# Fitting a minibinder to the antitoxin HigA

The starting design was a 64-residue minibinder that laid a three-stranded sheet and two helices against a largely helical surface of the bacterial antitoxin HigA. All structures and binding effects described here were computed, not measured.

Target sequence: MKLKPIHTEQDYEEALAEVDKLFDAKPGTAKGDKLEILVTLIEAYEAKELPISDPTPVDYLVYLMESRGMSRQELGEYIGGKSRVSEILNGKRDLTLNMIRRLHFDLGISADLLISPVAINEVNNAMSCRKPR

Starting design: MLEELIAEIRERGYDLHFFQERYGKFLFYAVRIIDEKGEEVAVFRNRSFQRLLKRALRFVERNQ

Predicted starting complex, target first:
Amino acid sequence: MKLKPIHTEQDYEEALAEVDKLFDAKPGTAKGDKLEILVTLIEAYEAKELPISDPTPVDYLVYLMESRGMSRQELGEYIGGKSRVSEILNGKRDLTLNMIRRLHFDLGISADLLISPVAINEVNNAMSCRKPR
Amino acid sequence: MLEELIAEIRERGYDLHFFQERYGKFLFYAVRIIDEKGEEVAVFRNRSFQRLLKRALRFVERNQ
Repeated sequence: MKLKPIHTEQDYEEALAEVDKLFDAKPGTAKGDKLEILVTLIEAYEAKELPISDPTPVDYLVYLMESRGMSRQELGEYIGGKSRVSEILNGKRDLTLNMIRRLHFDLGISADLLISPVAINEVNNAMSCRKPR
Repeated sequence: MLEELIAEIRERGYDLHFFQERYGKFLFYAVRIIDEKGEEVAVFRNRSFQRLLKRALRFVERNQ
């Protein structure tokens, strides 16, 4: 399995597929060394060619609901209602600091994932088109 | 929306098992794709949940 630079989207996809195969590799083995290099190359490509800020709170909330089996109604118990959840997930309403505190303290969600610089400044983004999918 | 991508994969007869894995300072979203027989047919990882779901959708579309 040959290590190569990531210059194209195809190179990136091939590197991701290799990471998927090697993710359980033990540190200090040949496969573990390859995994470390690939993750580093992938991160560099993402930072340069896919300049996204930290994961958006919306992405993390959808992940959370799916991984924990929570509905929008259940999440709404922590942030002020199902319709408010829907507005947040559709980008029509921002998380407030009170919502972030409740998610963190009541659901154990990492505050770092909820208070990213993009999330804190989303007032401007909420008044314009949100970044595409 | 992300939920729509998930629903589309499930409508095609696949189940999804989501988890996170840390590698050093990096946090990866991950998904196992489970077919109608209950067999894991793929696993994908990405630092972006959206890109993860798009990879999963492309996989299930190609295996219809």

Below, target residues are marked HigA, and all others belong to the binder. Tyr23, Phe26 and Phe28 covered a nonpolar patch around HigA Phe23 and Val39, while Phe18, Tyr29 and Phe49 gathered around HigA Tyr63. Arginines formed salt bridges with HigA Glu13, Asp20, Glu46 and Glu66.

## The sheet and the first helix

The first mutant, Phe26Leu/Arg45Gln/Arg47His, replaced a ring lying on HigA Val39 and Glu43 and the arginines paired with HigA Asp20 and Glu46. Predicted affinity was lower, so the starting design remained the baseline. No reliable pose emerged, but removing two positive charges opposite acids plausibly hurt.

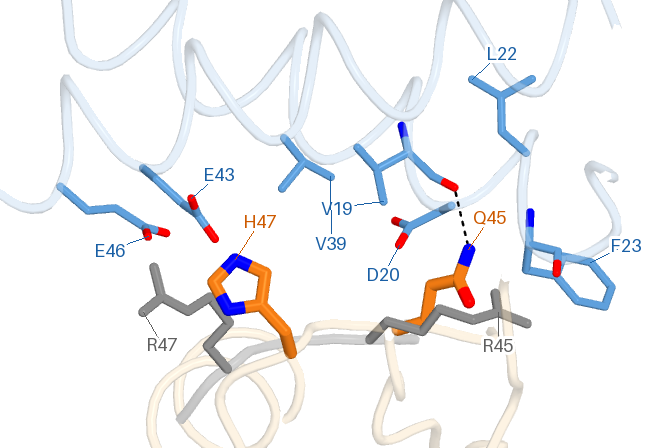
Arg45Gln and Arg47His near HigA Asp20, Phe23, Glu43 and Glu46, with old side chains gray, new ones orange and target residues blue. The close-ups each come from a single predicted structure, whose polar contacts are dashed; the text follows the consensus of the predictions, so the two can differ.

Arg10Gln/Phe18Met/Phe19Leu altered a salt bridge to HigA Glu66, a ring against HigA Tyr63 and Glu66, and a ring grazing that tyrosine. Predicted affinity was far lower. The mutant could not be placed with confidence, leaving lost charge and lost aromatic surface both as suspects.

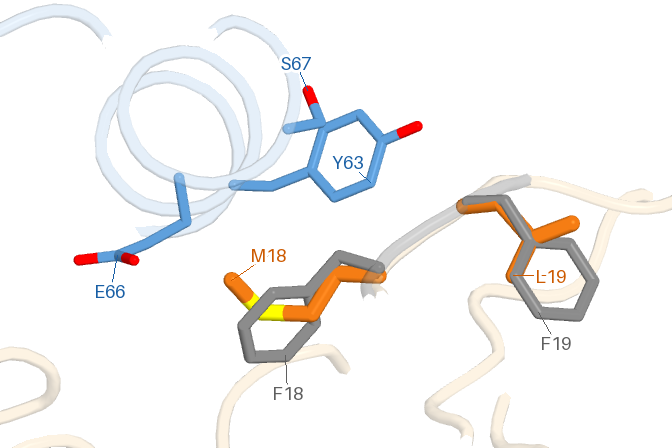
Phe18Met and Phe19Leu, laid onto the earlier pose, beside HigA Tyr63, Glu66 and Ser67.

In Leu2Phe/Ile6His/Arg47Ser, the old leucine had touched HigA Asp59 and Val62, the isoleucine HigA Glu66, and the arginine HigA Glu43 and Glu46. The result was much lower predicted affinity and an uncertain pose. Bulkier helix residues or the missing charge could have been responsible.

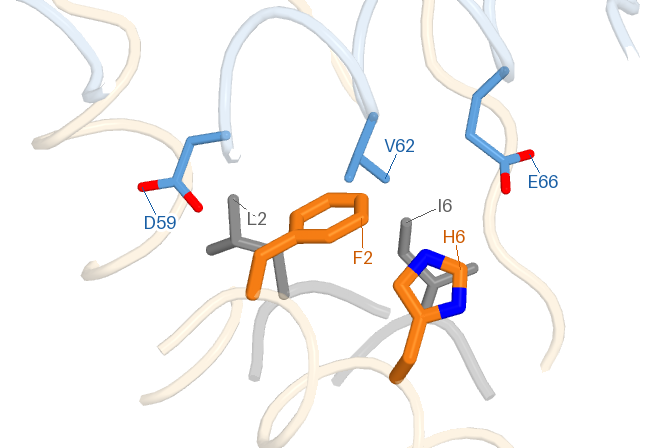
Leu2Phe and Ile6His near HigA Asp59, Val62 and Glu66.

Glu21Met removed an acid that rested on HigA Phe23, close to the like-charged HigA Asp24. Predicted affinity came out lower. Methionine kept the ring contact, but Tyr23 lost HigA Val39 and its hydrogen bond to the HigA Glu36 backbone while finding other partners. That disturbance may have outweighed any relief from repulsion.

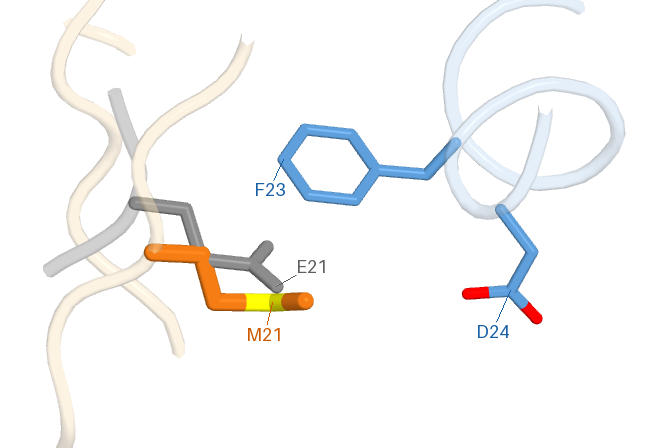
Glu21Met beside HigA Phe23 and Asp24.

Phe19Ile/Gln20Met/Glu21Gln changed the same acid and two neighbors of HigA Tyr63. Predicted affinity was essentially unchanged, and the baseline stayed. Gln21 still met HigA Phe23, while Met20 reached HigA Tyr60 and made a backbone hydrogen bond to HigA Tyr63. The extra contacts brought no evident net benefit.

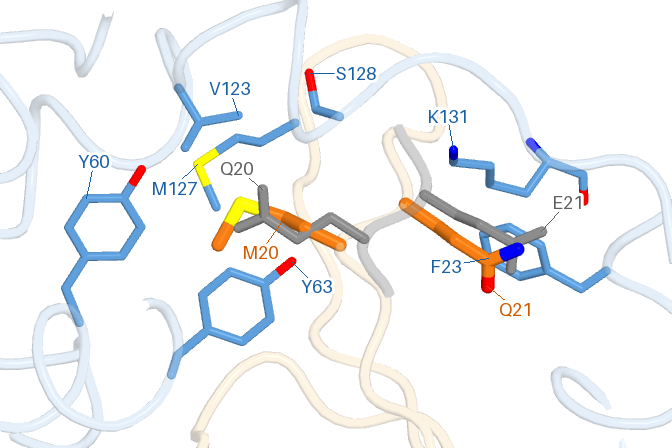
Gln20Met and Glu21Gln with HigA Phe23, Tyr60 and Tyr63.

Gln20Val changed only the glutamine lying against HigA Tyr63, and predicted affinity was lower. Valine found no lasting partner, and the binder shifted, losing packing on HigA Val62 and Glu66. A short, branched side chain may have fitted poorly here.

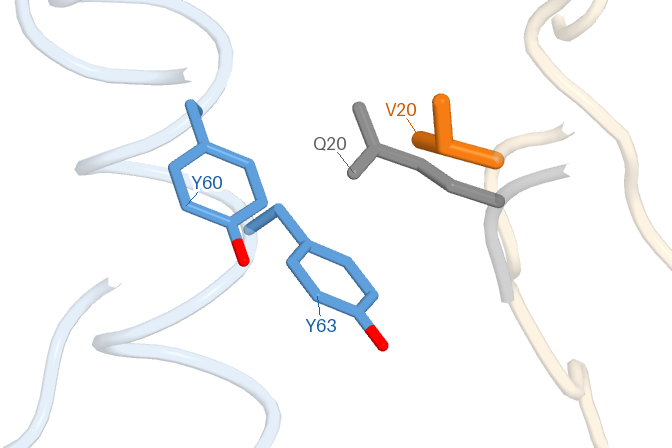
Gln20Val near HigA Tyr60 and Tyr63.

Phe18Trp/Phe26Ala/Val43Thr enlarged a ring on HigA Tyr63 and Glu66, deleted the one on HigA Val39 and Glu43, and altered a residue skimming HigA Asp20. This mutant had lower predicted affinity and no dependable pose. Crowding at position 18 or a gap at 26 might explain it.

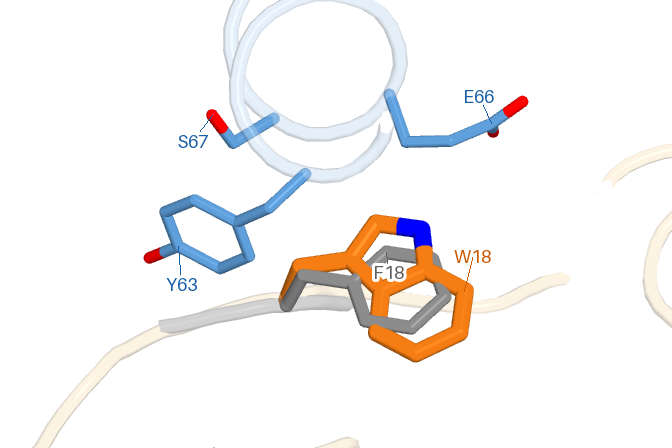
Phe18Trp beside HigA Tyr63, Glu66 and Ser67.

## The third strand and its loop

Ser48Lys put a positive charge at a loop position with no stable target contact. Predicted affinity was lower. The placement was too uncertain for contacts to explain why.

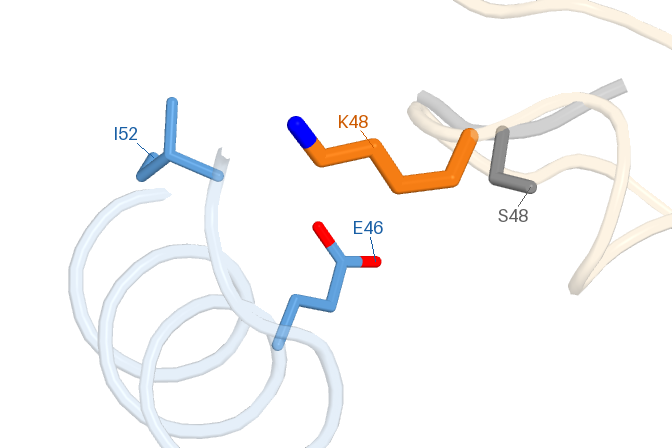
Ser48Lys near HigA Glu46 and Ile52.

Arg45His replaced an arginine that formed a salt bridge with HigA Asp20 and leaned on HigA Phe23. Predicted affinity was higher, and this mutant became the baseline. Histidine kept the packing and a backbone hydrogen bond, exchanging the salt bridge for a hydrogen bond. Its compact polar ring perhaps better suited a site shared by an acid and an aromatic group.

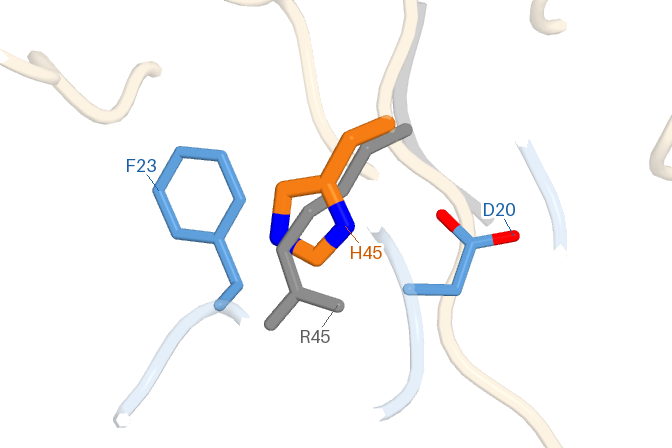
Arg45His with HigA Asp20 and Phe23.

Glu21Arg/Phe44Tyr/Asn46Arg reversed the charge near HigA Asp24 and changed two marginal contacts, Phe44 by HigA Asp20 and Asn46 by HigA Tyr12, Leu16 and Glu46. Higher predicted affinity carried all three changes into the baseline. In a shifted pose, Arg21 paired with HigA Asp24, Tyr44 lay against HigA Asp20, and Arg46 bridged HigA Glu13 and Asp20. Better charge matching probably helped, although no change was isolated.

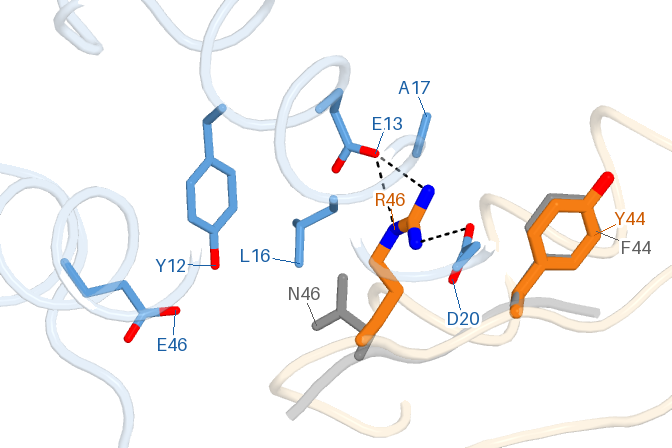
Asn46Arg and Phe44Tyr near HigA Glu13, Leu16 and Asp20.

## Around HigA Tyr63 and across the sheet

Tyr14Phe/Gln20His/Gln50Arg changed the glutamine on HigA Tyr63 and two residues without regular partners. Predicted affinity was lower than the new baseline's. His20 made a backbone hydrogen bond to HigA Tyr63 and Arg50 paired with HigA Asp59, while Arg47 lost HigA Ile52. These contacts offered no clear explanation.

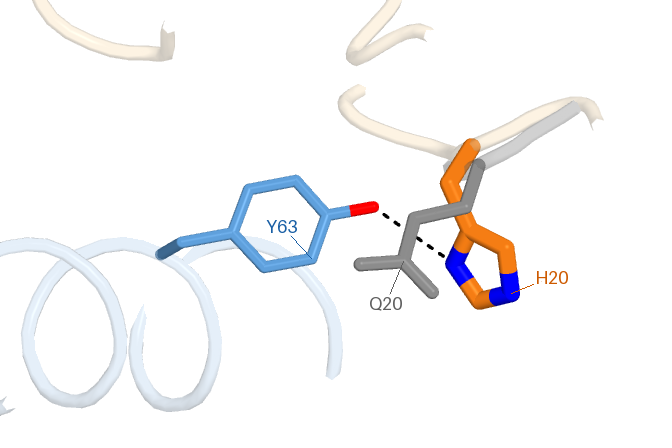
Gln20His beside HigA Tyr63.

Leu2Val/Gln20His/Gln50Arg repeated both glutamine changes and shortened the leucine on HigA Asp59. Again, predicted affinity was lower. Val2 touched HigA Val62, His20 hydrogen-bonded to HigA Tyr63, and the Arg50 salt bridge returned. Suspicion fell on the shared changes, though neither was tried alone.

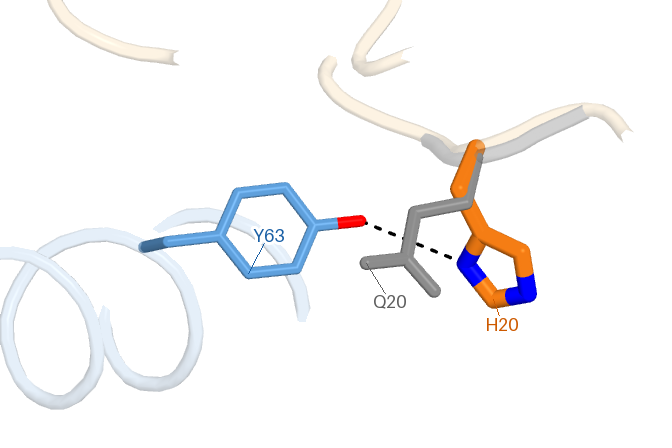
Gln20His and HigA Tyr63 in this mutant.

Gln20Asp/Phe28Gln/Arg46Lys altered the contact with HigA Tyr63, a ring on HigA Phe23, and the arginine spanning HigA Glu13 and Asp20. Predicted affinity was far lower. The pose moved, Asp20 and Gln28 only brushed the target, and Lys46 kept just the bridge to HigA Glu13. Lost nonpolar cover and poorer charge pairing probably both contributed.

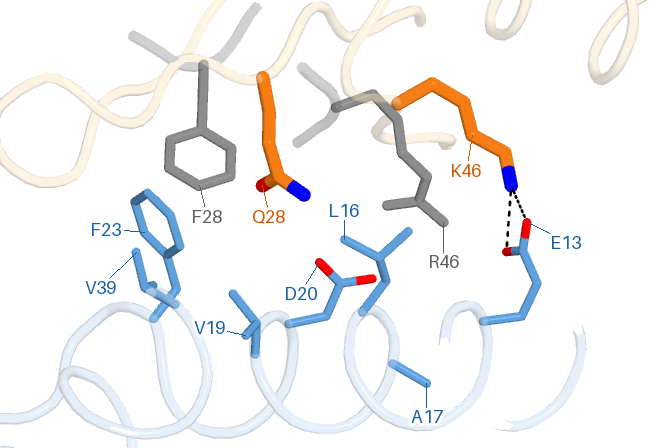
Arg46Lys and Phe28Gln near HigA Glu13, Asp20, Phe23 and Val39.

Leu16Ile/Gln20Ser/Phe26His changed a residue without steady contact, the glutamine on HigA Tyr63, and the ring on HigA Val39 and Glu43. It gave lower predicted affinity. His26 kept both partners and added a hydrogen bond, and Ser20 made a backbone hydrogen bond to the tyrosine. However, Phe18 and Phe49 lost packing, which may have mattered more.

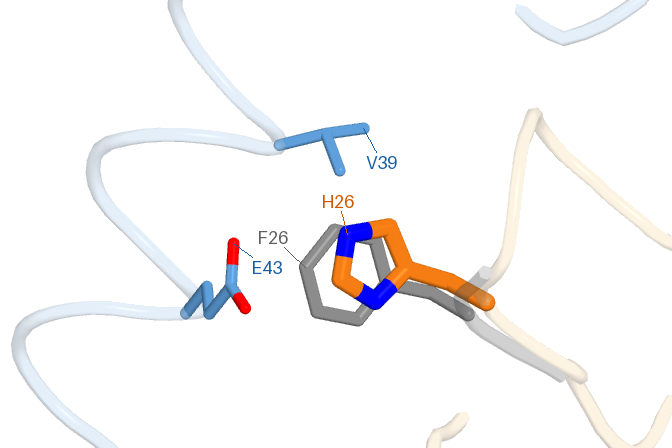
Phe26His against HigA Val39 and Glu43.

## The charged rim and nonpolar patches

Tyr44Arg/Arg46Ser/Arg51Ala replaced the tyrosine on HigA Asp20 and two arginines that together engaged HigA Glu9, Glu13 and Asp20. Predicted affinity was much lower. Arg44 paired with HigA Asp20, but Ser46 and Ala51 held no steady contacts. The new arginine apparently could not replace the charge and packing of the other two.

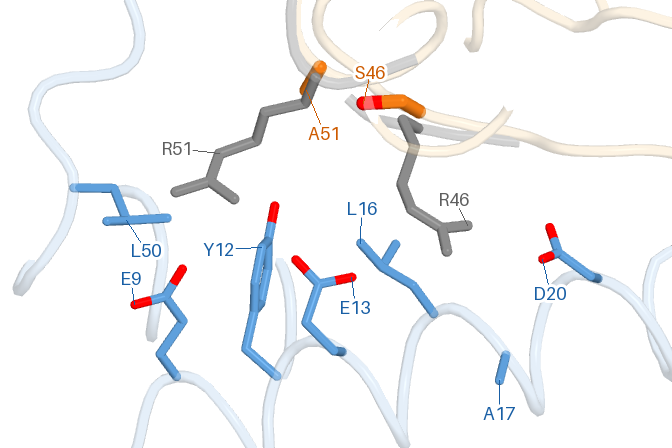
Arg51Ala and Arg46Ser near HigA Glu9, Tyr12, Glu13, Asp20 and Leu50.

Glu3Met/Gln20His/Ala30Ile changed an acid touching HigA Val62 and Arg72, the glutamine on HigA Tyr63, and an alanine lacking a stable partner. Predicted affinity was higher, making this the baseline. Met3 traded its salt bridge for packing on HigA Leu89 as well as Val62, Ile30 reached HigA Phe23, and His20 both touched and hydrogen-bonded to HigA Tyr63. Added nonpolar burial plausibly helped, but the credit could not be divided.

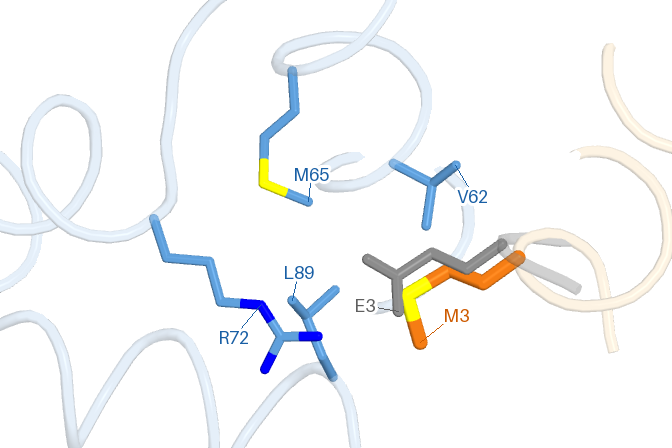
Glu3Met among HigA Val62, Met65, Arg72 and Leu89.

Arg22Trp/Phe26Tyr/Glu36Arg altered a salt bridge to HigA Asp112, the ring on HigA Val39 and Glu43, and a loop residue without a partner. Predicted affinity hardly moved, and the changes were not kept. Trp22 rested on HigA Asp112, Tyr26 preserved the old contacts, and Arg36 stayed free, suggesting some tolerance at these sites.

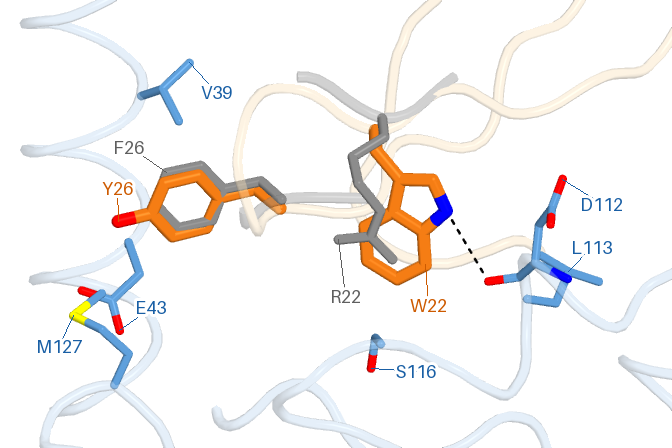
Phe26Tyr and Arg22Trp with HigA Val39, Glu43 and Asp112.

Arg47His replaced the loop arginine that lay along HigA Glu43, Glu46 and Ile52 and paired with HigA Glu46. This single change left predicted affinity far lower. Histidine retained only HigA Glu43, and Tyr23 lost contacts too. The site seemed to need arginine's reach and charge, consistent with both earlier mutants that removed it.

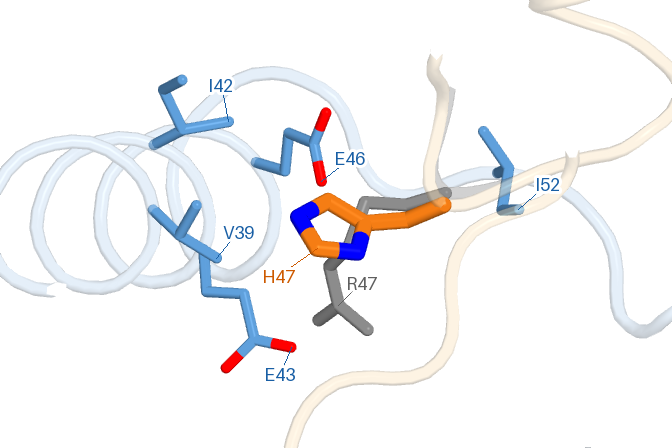
Arg47His near HigA Glu43, Glu46 and Ile52.

Tyr23Ile/His45Arg/Phe49Arg removed three rings: one on HigA Phe23, Leu35, Glu36 and Val39, one on HigA Asp20 and Phe23, and one on HigA Val62 and Tyr63. Predicted affinity was far lower, with no trustworthy pose. Undoing Arg45His probably cost something, and losing aromatic cover on both patches may have added to it.

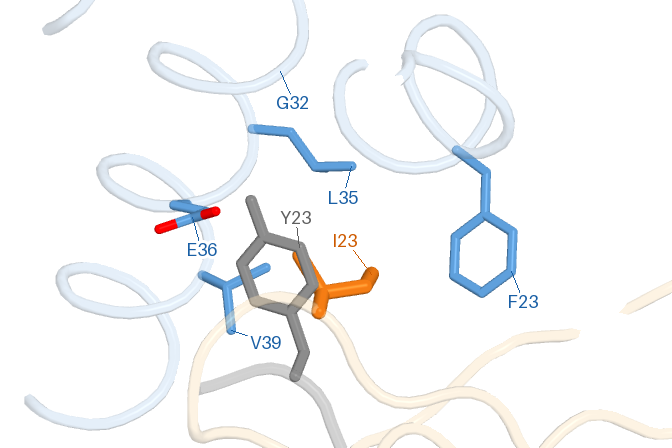
Tyr23Ile beside HigA Phe23, Leu35, Glu36 and Val39.

## The whole interface

The best design was Glu3Met/Gln20His/Glu21Arg/Ala30Ile/Phe44Tyr/Arg45His/Asn46Arg, with a confidently modelled interface and far higher predicted affinity than the start.

Final design: MLMELIAEIRERGYDLHFFHRRYGKFLFYIVRIIDEKGEEVAVYHRRSFQRLLKRALRFVERNQ

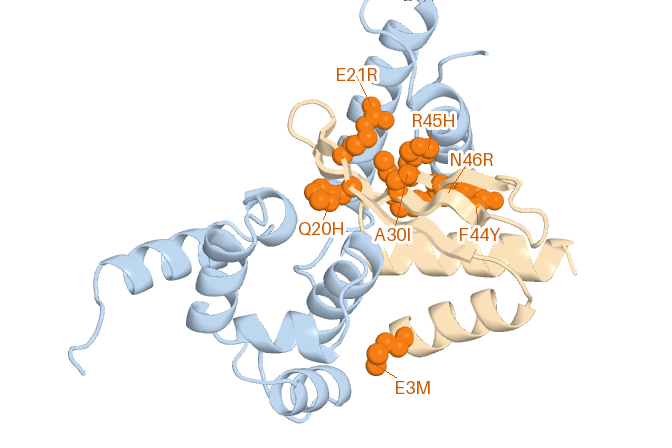
The final complex, with HigA pale blue, the binder pale orange and side chains that differ from the start as orange spheres.

The predictions favored nonpolar cover on two patches. Tyr23, Phe26, Phe28 and Ile30 covered HigA Phe23 and Val39, while Met3, Tyr29 and Phe49 covered the area around HigA Val62 and Tyr63, with His20 adding hydrogen bonds. Around these patches they favored arginines that reached acids: most clearly Arg47 at HigA Glu46 and, on evidence from combined changes, Arg21, Arg46 and Arg51. At position 45, beside HigA Asp20 and Phe23, they preferred histidine to arginine.

The predictions disfavored shortening Arg47, valine at 20, methionine at 21 and lysine at 48, along with combinations that stripped rings from the patches or arginines from the rim. A new salt bridge or hydrogen bond was no guarantee of higher predicted affinity, so each change had to be judged by its effect on the whole interface.